The target is alpha-ketoglutarate decarboxylase from Flavobacteriales, possibly a single domain of it: MKKFIFLFTLLTCSIIFSQESDTNFWENVQFGGSFGLGFGNNSTTIAIAPSAIYNFNPSFALGLGAGYQYAKRGDFKNNVFSSSLLSFYNPIPEVQISAEFEQLFVNRTLGNIKDNFSYPALYLGAAYRVGRNISIGFRYDVLFDENQSIYGSAISPVFRVFF

The starting binder is a nanobody, numbered sequentially along its chain: QVQLAETGGGLVQPGGARTLSCAASESNFRDYIMGWYRQAPGKPRELVAEILNKRVLGYGDSLKGRFTISRDNAANTVNLQMNNLAPEDTALYYCNAALPGVFGGKDYWGQGTQVTVSS

Predicted structure:
Amino acid sequence: MKKFIFLFTLLTCSIIFSQESDTNFWENVQFGGSFGLGFGNNSTTIAIAPSAIYNFNPSFALGLGAGYQYAKRGDFKNNVFSSSLLSFYNPIPEVQISAEFEQLFVNRTLGNIKDNFSYPALYLGAAYRVGRNISIGFRYDVLFDENQSIYGSAISPVFRVFF
Amino acid sequence: QVQLAETGGGLVQPGGARTLSCAASESNFRDYIMGWYRQAPGKPRELVAEILNKRVLGYGDSLKGRFTISRDNAANTVNLQMNNLAPEDTALYYCNAALPGVFGGKDYWGQGTQVTVSS
Repeated sequence: MKKFIFLFTLLTCSIIFSQESDTNFWENVQFGGSFGLGFGNNSTTIAIAPSAIYNFNPSFALGLGAGYQYAKRGDFKNNVFSSSLLSFYNPIPEVQISAEFEQLFVNRTLGNIKDNFSYPALYLGAAYRVGRNISIGFRYDVLFDENQSIYGSAISPVFRVFF
Repeated sequence: QVQLAETGGGLVQPGGARTLSCAASESNFRDYIMGWYRQAPGKPRELVAEILNKRVLGYGDSLKGRFTISRDNAANTVNLQMNNLAPEDTALYYCNAALPGVFGGKDYWGQGTQVTVSS
């Protein structure tokens, strides 16, 4: 009985999701990502984050991203996987404001010693459109904790491209 | 729907100049990324110039500074000044309007205007 109800529920959910996937939805979806560099106290970070966004109107979009980052701080090496929620607001076509929530999953290595941990980041950013599909700017991590973050600074440059 | 009407094509002698104009039917014209593209027979369409508001976003690599894009937001027009034309500039020139989303934009195309540079 319980398995029968669960299977019926899955079937109905599938039908609902199928009805939501029309051509107008995909016309508002863009794929791309961001590239980031971090610098600070003996620290260097390189990040790439493939992402998808949904444009609600010419000025506002929400999206999802997944990221990979390599960060070196002193002798510590960090391999970082992340998932993120993205929001963008362009008050004018040239200027972009962003808010991003990112959950980072860190694999830290010192020689053969490994340590795994996770922490959240919340970025507020501003960028300028430098091409049709390209923006360059900065973001500030308002949750920045020097003792926990793999970055040397709360502020970092960001490069974004979406198609 | 944005409607685009190109004018100013025609036959031009080598070394000559020509101005293409594109009229747009949209009331929020100044928010669009406006551009010119061209396509010669048997070649892919290539970017000539793009402009957002009054800031040029870029020119095509092969133009060597001979072309200038400008726009008149009051008249809802975008212009392409072409100088020192050569036979390799012979192409069908298209006006493009992109309503910028947060990134990129949805493209609208004109019918095109032919520019022919003859010796």

All structures and binding effects here are computed, and only experiments could confirm them.

What happens when the starting nanobody, our first template, takes Leu57 to Phe, Pro100 to Val and Gly104 to Asn? Leu57 in CDR2 grazes the target's Val130, Gly131 and Arg132. In CDR3, Pro100 rests on the target's Pro93, and Gly104 shares a backbone hydrogen bond with Arg132. The predicted effect is strongly negative. No reliable binding arrangement emerges, and the blame cannot be pinned on any one swap.

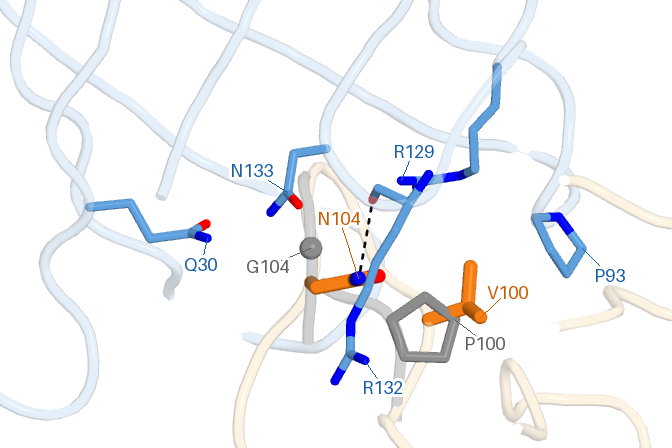
Gly104 to Asn and Pro100 to Val near the target's Pro93 and Arg132, with old side chains gray, new ones orange and target residues blue. These views use one predicted model apiece and draw its polar contacts as dashes; the text goes by what most predictions agree on, which may be fewer bonds.

How about Leu57 to Arg, Gly104 to Pro and Gly105 to Asn? Leu57 and CDR3's Gly105 only brush the target's Arg132, while Gly104 bonds to its backbone. This design is predicted to bind far worse and cannot be placed with confidence. Proline lacks a backbone NH and arginine brings a positive charge near Arg132, so either might contribute.

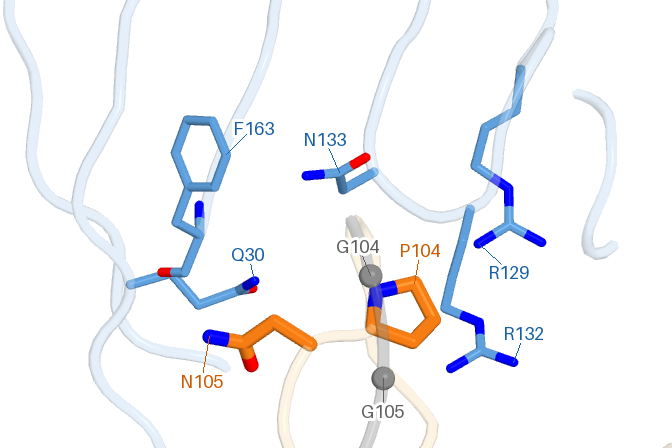
Gly104 to Pro and Gly105 to Asn, with the target's Gln30, Arg132 and Asn133.

What does Ile33 to Pro do in CDR1, where the isoleucine lies against the target's Arg132? The swap is predicted to boost binding, and it enters the template. Proline keeps that contact, while CDR2's Leu52, Asn53 and Arg55 gain contacts with the target's Arg129, Pro93 and Glu94, respectively. The binder's Tyr37 and Gly101 lose hydrogen bonds, and Pro100 leaves Pro93. The rigid ring may favor a slightly different seating of the loops.

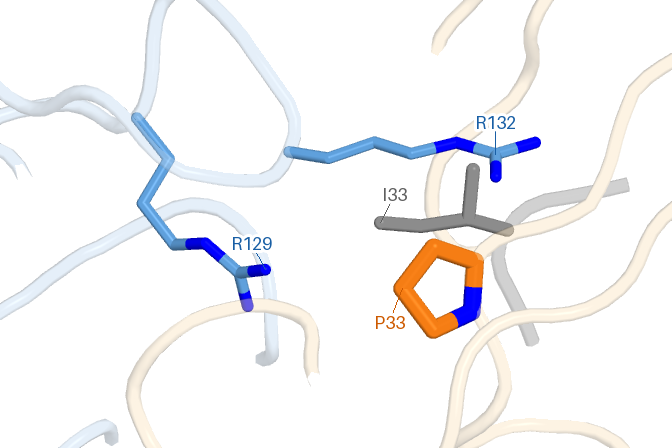
Ile33 to Pro, with the target's Arg129 and Arg132.

Does Asn53 to Leu suit CDR2, where the asparagine now touches the target's Pro93? It is expected to hurt badly, leaving no dependable model of the complex. The target's acidic Glu94 is close by, so a small polar side chain may fit better than a larger, greasy one.

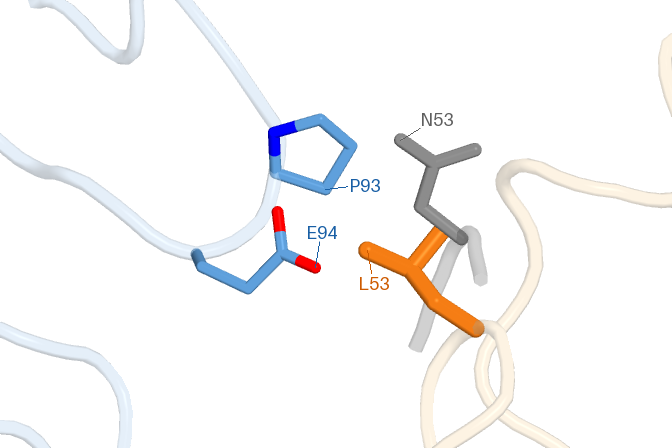
Asn53 to Leu, with the target's Pro93 and Glu94.

What if Glu50 to Asp shortens the CDR2 side chain that forms a salt bridge with the target's Arg132? The predicted effect is positive, and Asp50 joins Pro33 in the template. Aspartate keeps the bridge and also fits against the arginine, while the binder's Phe103 gains contact with the target's Ile53. The shorter acid probably holds the same charge in a snugger position.

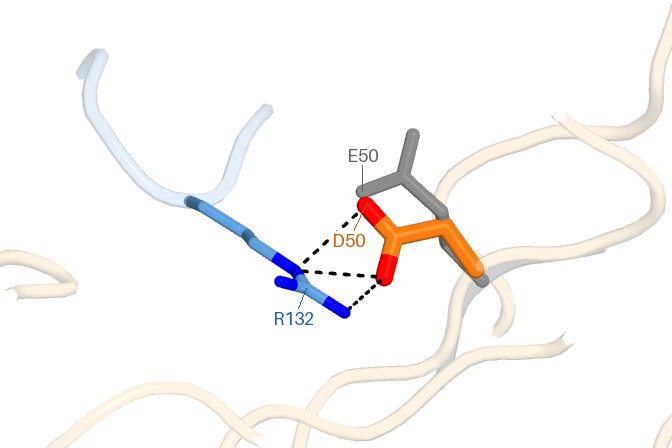
Glu50 to Asp, with the target's Arg132.

How do Pro33 to Tyr, Asp50 to Glu and Leu57 to Glu fare together? All three binder residues lean on the target's Arg132, with Asp50 pairing with its charge and Leu57 also covering Gly131. They are predicted to diminish binding sharply, and the complex becomes uncertain. The design undoes both earlier gains and puts a charge at a nonpolar contact, though these effects cannot be separated.

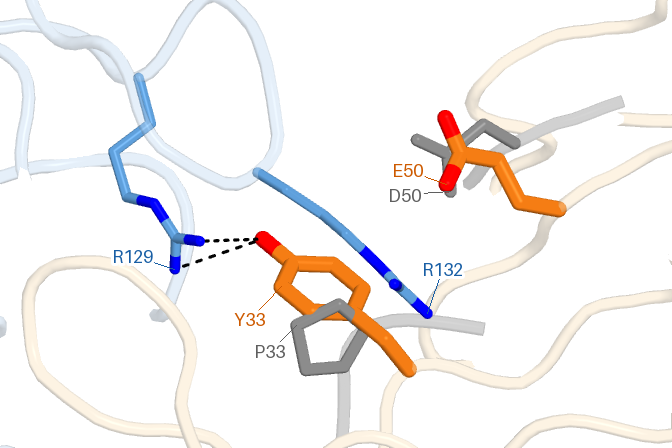
Pro33 to Tyr and Asp50 to Glu, with the target's Arg129 and Arg132.

What comes of Val102 to Pro in CDR3? The valine nestles among the target's Phe60, Ala61, Phe88 and Asn90, and its backbone bonds to Asn55, Asn90 and Gln96. This design is predicted to bind worse. Proline keeps the packing and adds contacts with Ser59 and Arg129, but the Asn55 bond goes. The binder's Phe103 also leaves the target's Ile134 and Ser135, and Gly104 lets go of Gln30, suggesting that the ring distorts the loop.

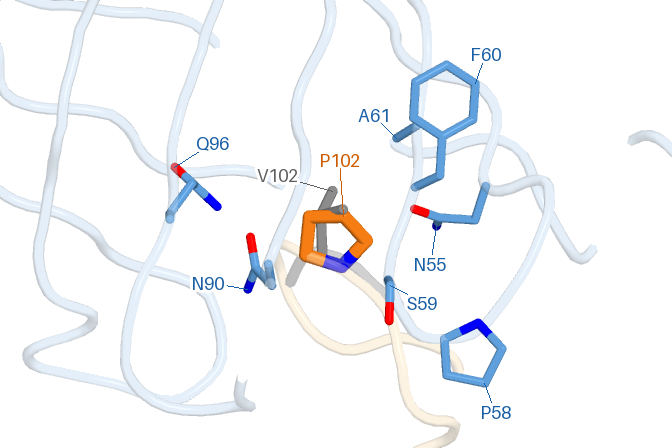
Val102 to Pro, with the target's Asn55, Phe60, Ala61, Asn90 and Gln96.

Does Leu99 to Ile matter, given that this CDR3 leucine touches the target's Glu27? The swap is predicted to be neutral and is not kept. Isoleucine makes no lasting contact, so this meeting of a nonpolar side chain with an acid probably contributes little.

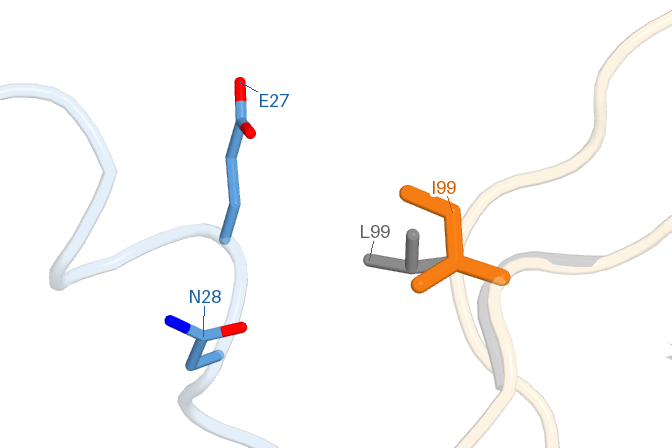
Leu99 to Ile, with the target's Glu27 and Asn28.

What does a hydroxyl do in Phe103 to Tyr? This CDR3 ring sits among the target's Ile53, Gln96, Asn133, Ile134, Ser135, Arg160 and Phe162, with its backbone bonded to Gln30. Predicted binding is essentially unchanged, so the template stays. Tyrosine adds hydrogen bonds to Gln96 and Ser135 but loses touch with Ile53 and Arg160, and the binder's Val102 drops its bond to Gln96. Gains and losses seem to cancel.

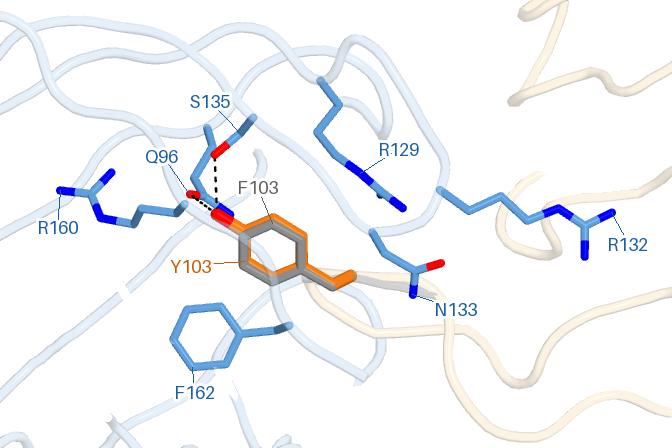
Phe103 to Tyr, with the target's Gln96, Ser135, Arg160 and Phe162.

What follows from Met34 to Leu, Leu99 to Ala and Gly104 to Trp? The backbone of CDR1's Met34 bonds to the target's Arg132, Leu99 touches Glu27, and Gly104 bonds to Gln30, Arg132 and Asn133. The combination is predicted to be highly deleterious. Leu34 and Ala99 hold no stable contacts, and Trp104 presses on Arg129 and Arg132 while losing the Gln30 and Asn133 bonds. The binder's Pro33 and Leu52 also lose contacts, perhaps pushed away by the large ring, though no swap is tested alone.

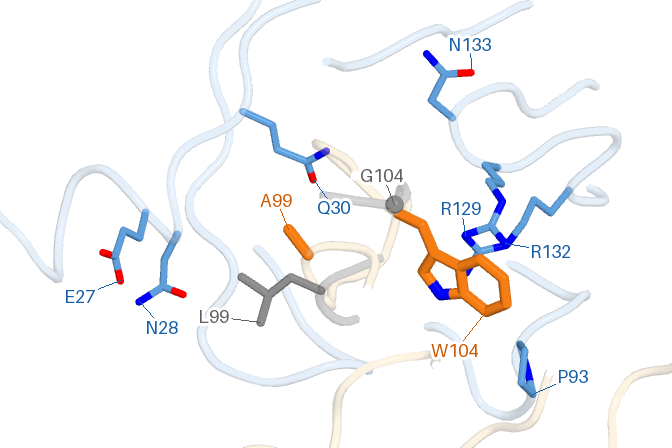
Gly104 to Trp and Leu99 to Ala, with the target's Glu27, Gln30, Arg129 and Arg132.

And Gly104 to Val by itself, at that same backbone link to the target's Gln30, Arg132 and Asn133? It is expected to hurt. Valine leans on Arg132 and keeps the bonds to it and to Gln30, but not the one to Asn133. A branched side chain may be too much for this stretch of loop.

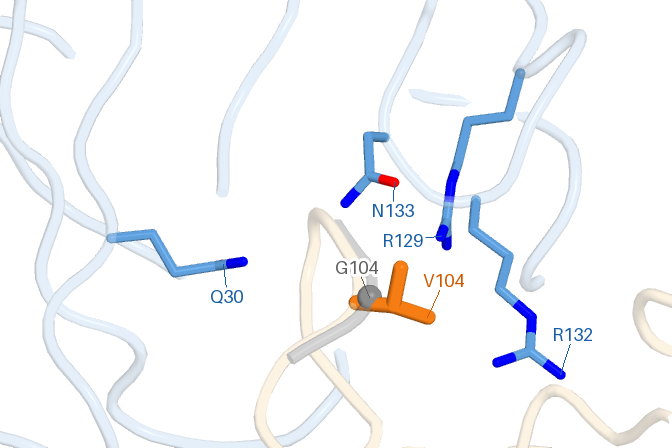
Gly104 to Val, with the target's Gln30, Arg132 and Asn133.

How does Gly35 to His play out at the end of CDR1, where the glycine just skims the target's Arg132? The design is predicted to bind much worse, with no trustworthy fit to the target. Glycine probably leaves space for the arginine that a ring would fill.

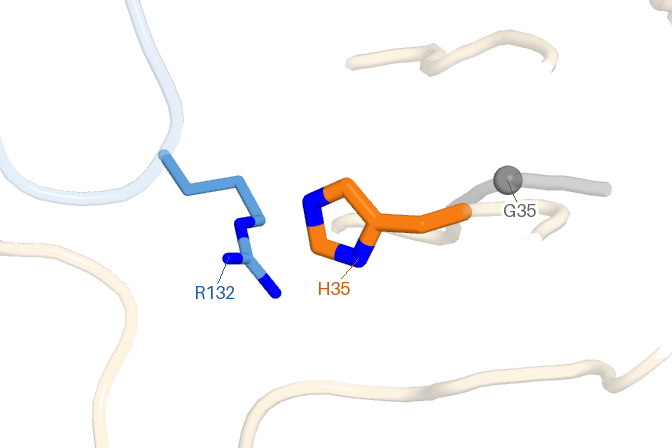
Gly35 to His, with the target's Arg132.

What about Asn96 to Glu, Phe103 to Ile and Asp107 to Trp, all in CDR3? Asn96 hydrogen-bonds to the target's Arg132, Asp107 forms a salt bridge with it, and Phe103 fills the site by Gln96 and Phe162. The predicted effect is severely negative, and no convincing complex forms. Disturbing the arginine's surroundings and removing the aromatic ring are both plausible causes.

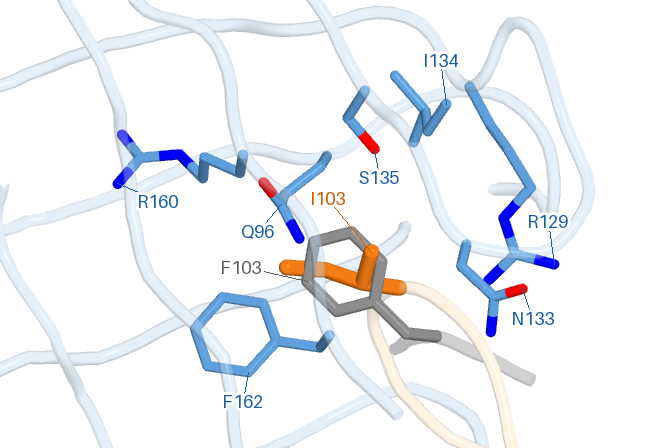
Phe103 to Ile, with the target's Gln96, Ile134, Ser135 and Phe162.

What does Asp107 to Phe do alone, replacing that salt bridge to the target's Arg132 with a ring? It is predicted to diminish binding greatly, and the binder finds no well-defined position. A bulky, nonpolar group may be hard to fit here, and this swap cannot tell us whether the lost charge matters.

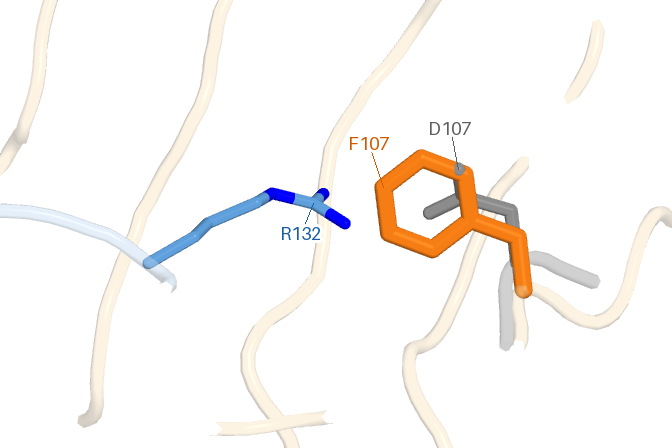
Asp107 to Phe, with the target's Arg132.

How do Pro100 to Ala, Phe103 to Tyr and Gly104 to Ala work together? Pro100 now rests on the target's Pro58, Phe103 occupies the site by Ile53 and Phe162, and Gly104 bonds to Gln30, Arg132 and Asn133. The set is predicted to be beneficial, and all three swaps enter the template. Ala100 stays on Pro58, and Tyr103 bonds to Gln96 and Ser135 while keeping Ile53. Ala104 preserves the glycine's bonds and adds a contact with Arg132. Since tyrosine alone is predicted to be neutral, the gain probably involves one or both alanines.

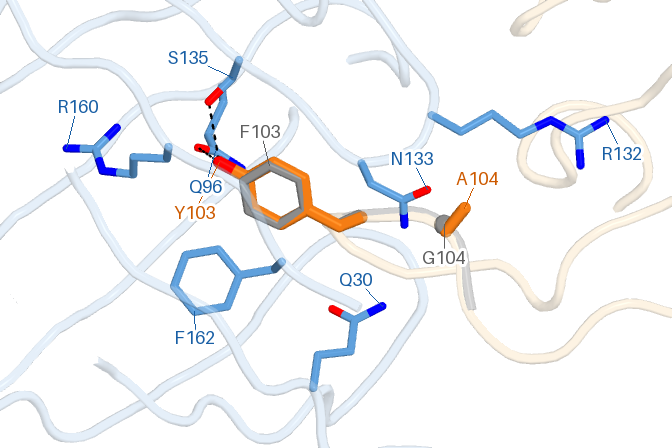
Phe103 to Tyr and Gly104 to Ala, with the target's Gln30, Gln96, Arg132 and Ser135.

What is the effect of Leu57 to Val, where the CDR2 leucine lies on the target's Gly131? The design is predicted to bind worse. Valine only grazes Val130 and Gly131, apparently too short to cover the backbone that the target's glycine leaves exposed.

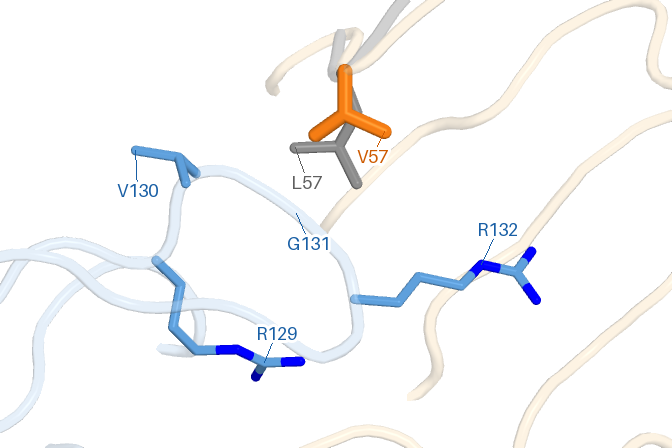
Leu57 to Val, with the target's Val130 and Gly131.

And Leu57 to Gly, which removes the side chain resting on the target's Gly131? This is expected to hurt considerably. Position 57 loses any consistent contact, and the binder's Asp50 no longer fits closely against the target's Arg132. The leucine may therefore support the arginine's site as well as making its own contact.

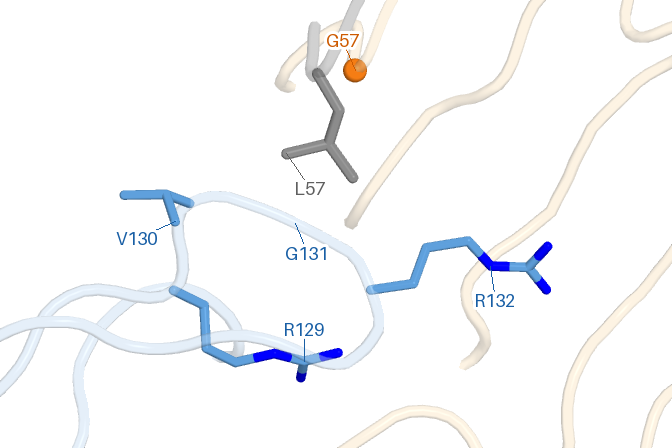
Leu57 to Gly, with the target's Gly131 and Arg132.

What happens with Asp107 to Ser, which trades the CDR3 salt bridge to the target's Arg132 for a small hydroxyl? The swap is predicted to be neutral, and the template keeps aspartate. Serine scarcely reaches the arginine, so this bridge looks dispensable, and phenylalanine's trouble here more likely comes from its bulk or greasiness.

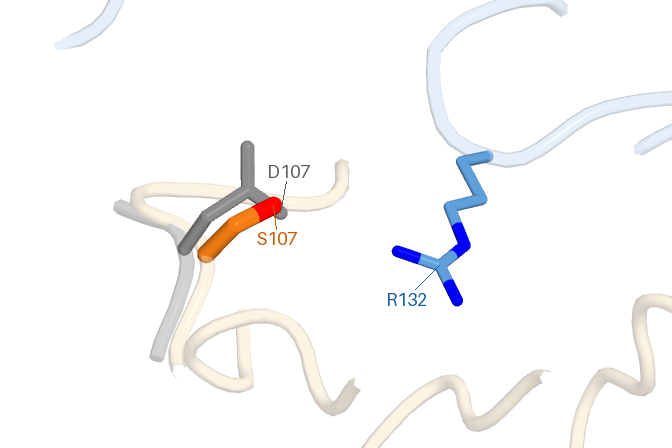
Asp107 to Ser, with the target's Arg132.

The best design carries Ile33 to Pro, Glu50 to Asp, Pro100 to Ala, Phe103 to Tyr and Gly104 to Ala. It has a confidently modelled interface and is predicted to bind far better than the starting nanobody: QVQLAETGGGLVQPGGARTLSCAASESNFRDYPMGWYRQAPGKPRELVADILNKRVLGYGDSLKGRFTISRDNAANTVNLQMNNLAPEDTALYYCNAALAGVYAGKDYWGQGTQVTVSS

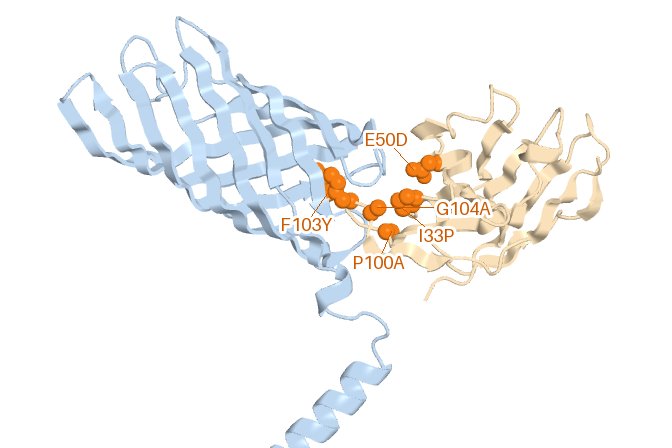
The final complex, with the target pale blue, the binder pale orange and the side chains that differ from the start as orange spheres.

The predictions favor a binder that closely surrounds the target's Arg132 without crowding it. That means proline at binder position 33, a short acid at 50, glycine at 35 and a small polar residue, charged or not, at 107, with Asn96 supplying a hydrogen bond. In CDR2, they favor leucine at 57 to reach the target's Gly131, and asparagine at 53 beside its Pro93 and Glu94.

In CDR3, the predictions favor valine at 102 against the target's Phe60, Ala61 and Phe88, and phenylalanine or tyrosine at 103 by its Gln96 and Phe162. Position 104 does best with a tiny residue that preserves the backbone bonds to the target's Gln30, Arg132 and Asn133, with alanine favored in the company of Ala100 and Tyr103. Position 99 accepts leucine or isoleucine. The swaps to avoid, by these predictions, are rings at 35 or 107, leucine at 53, shorter side chains at 57, proline at 102 and anything larger than alanine at 104.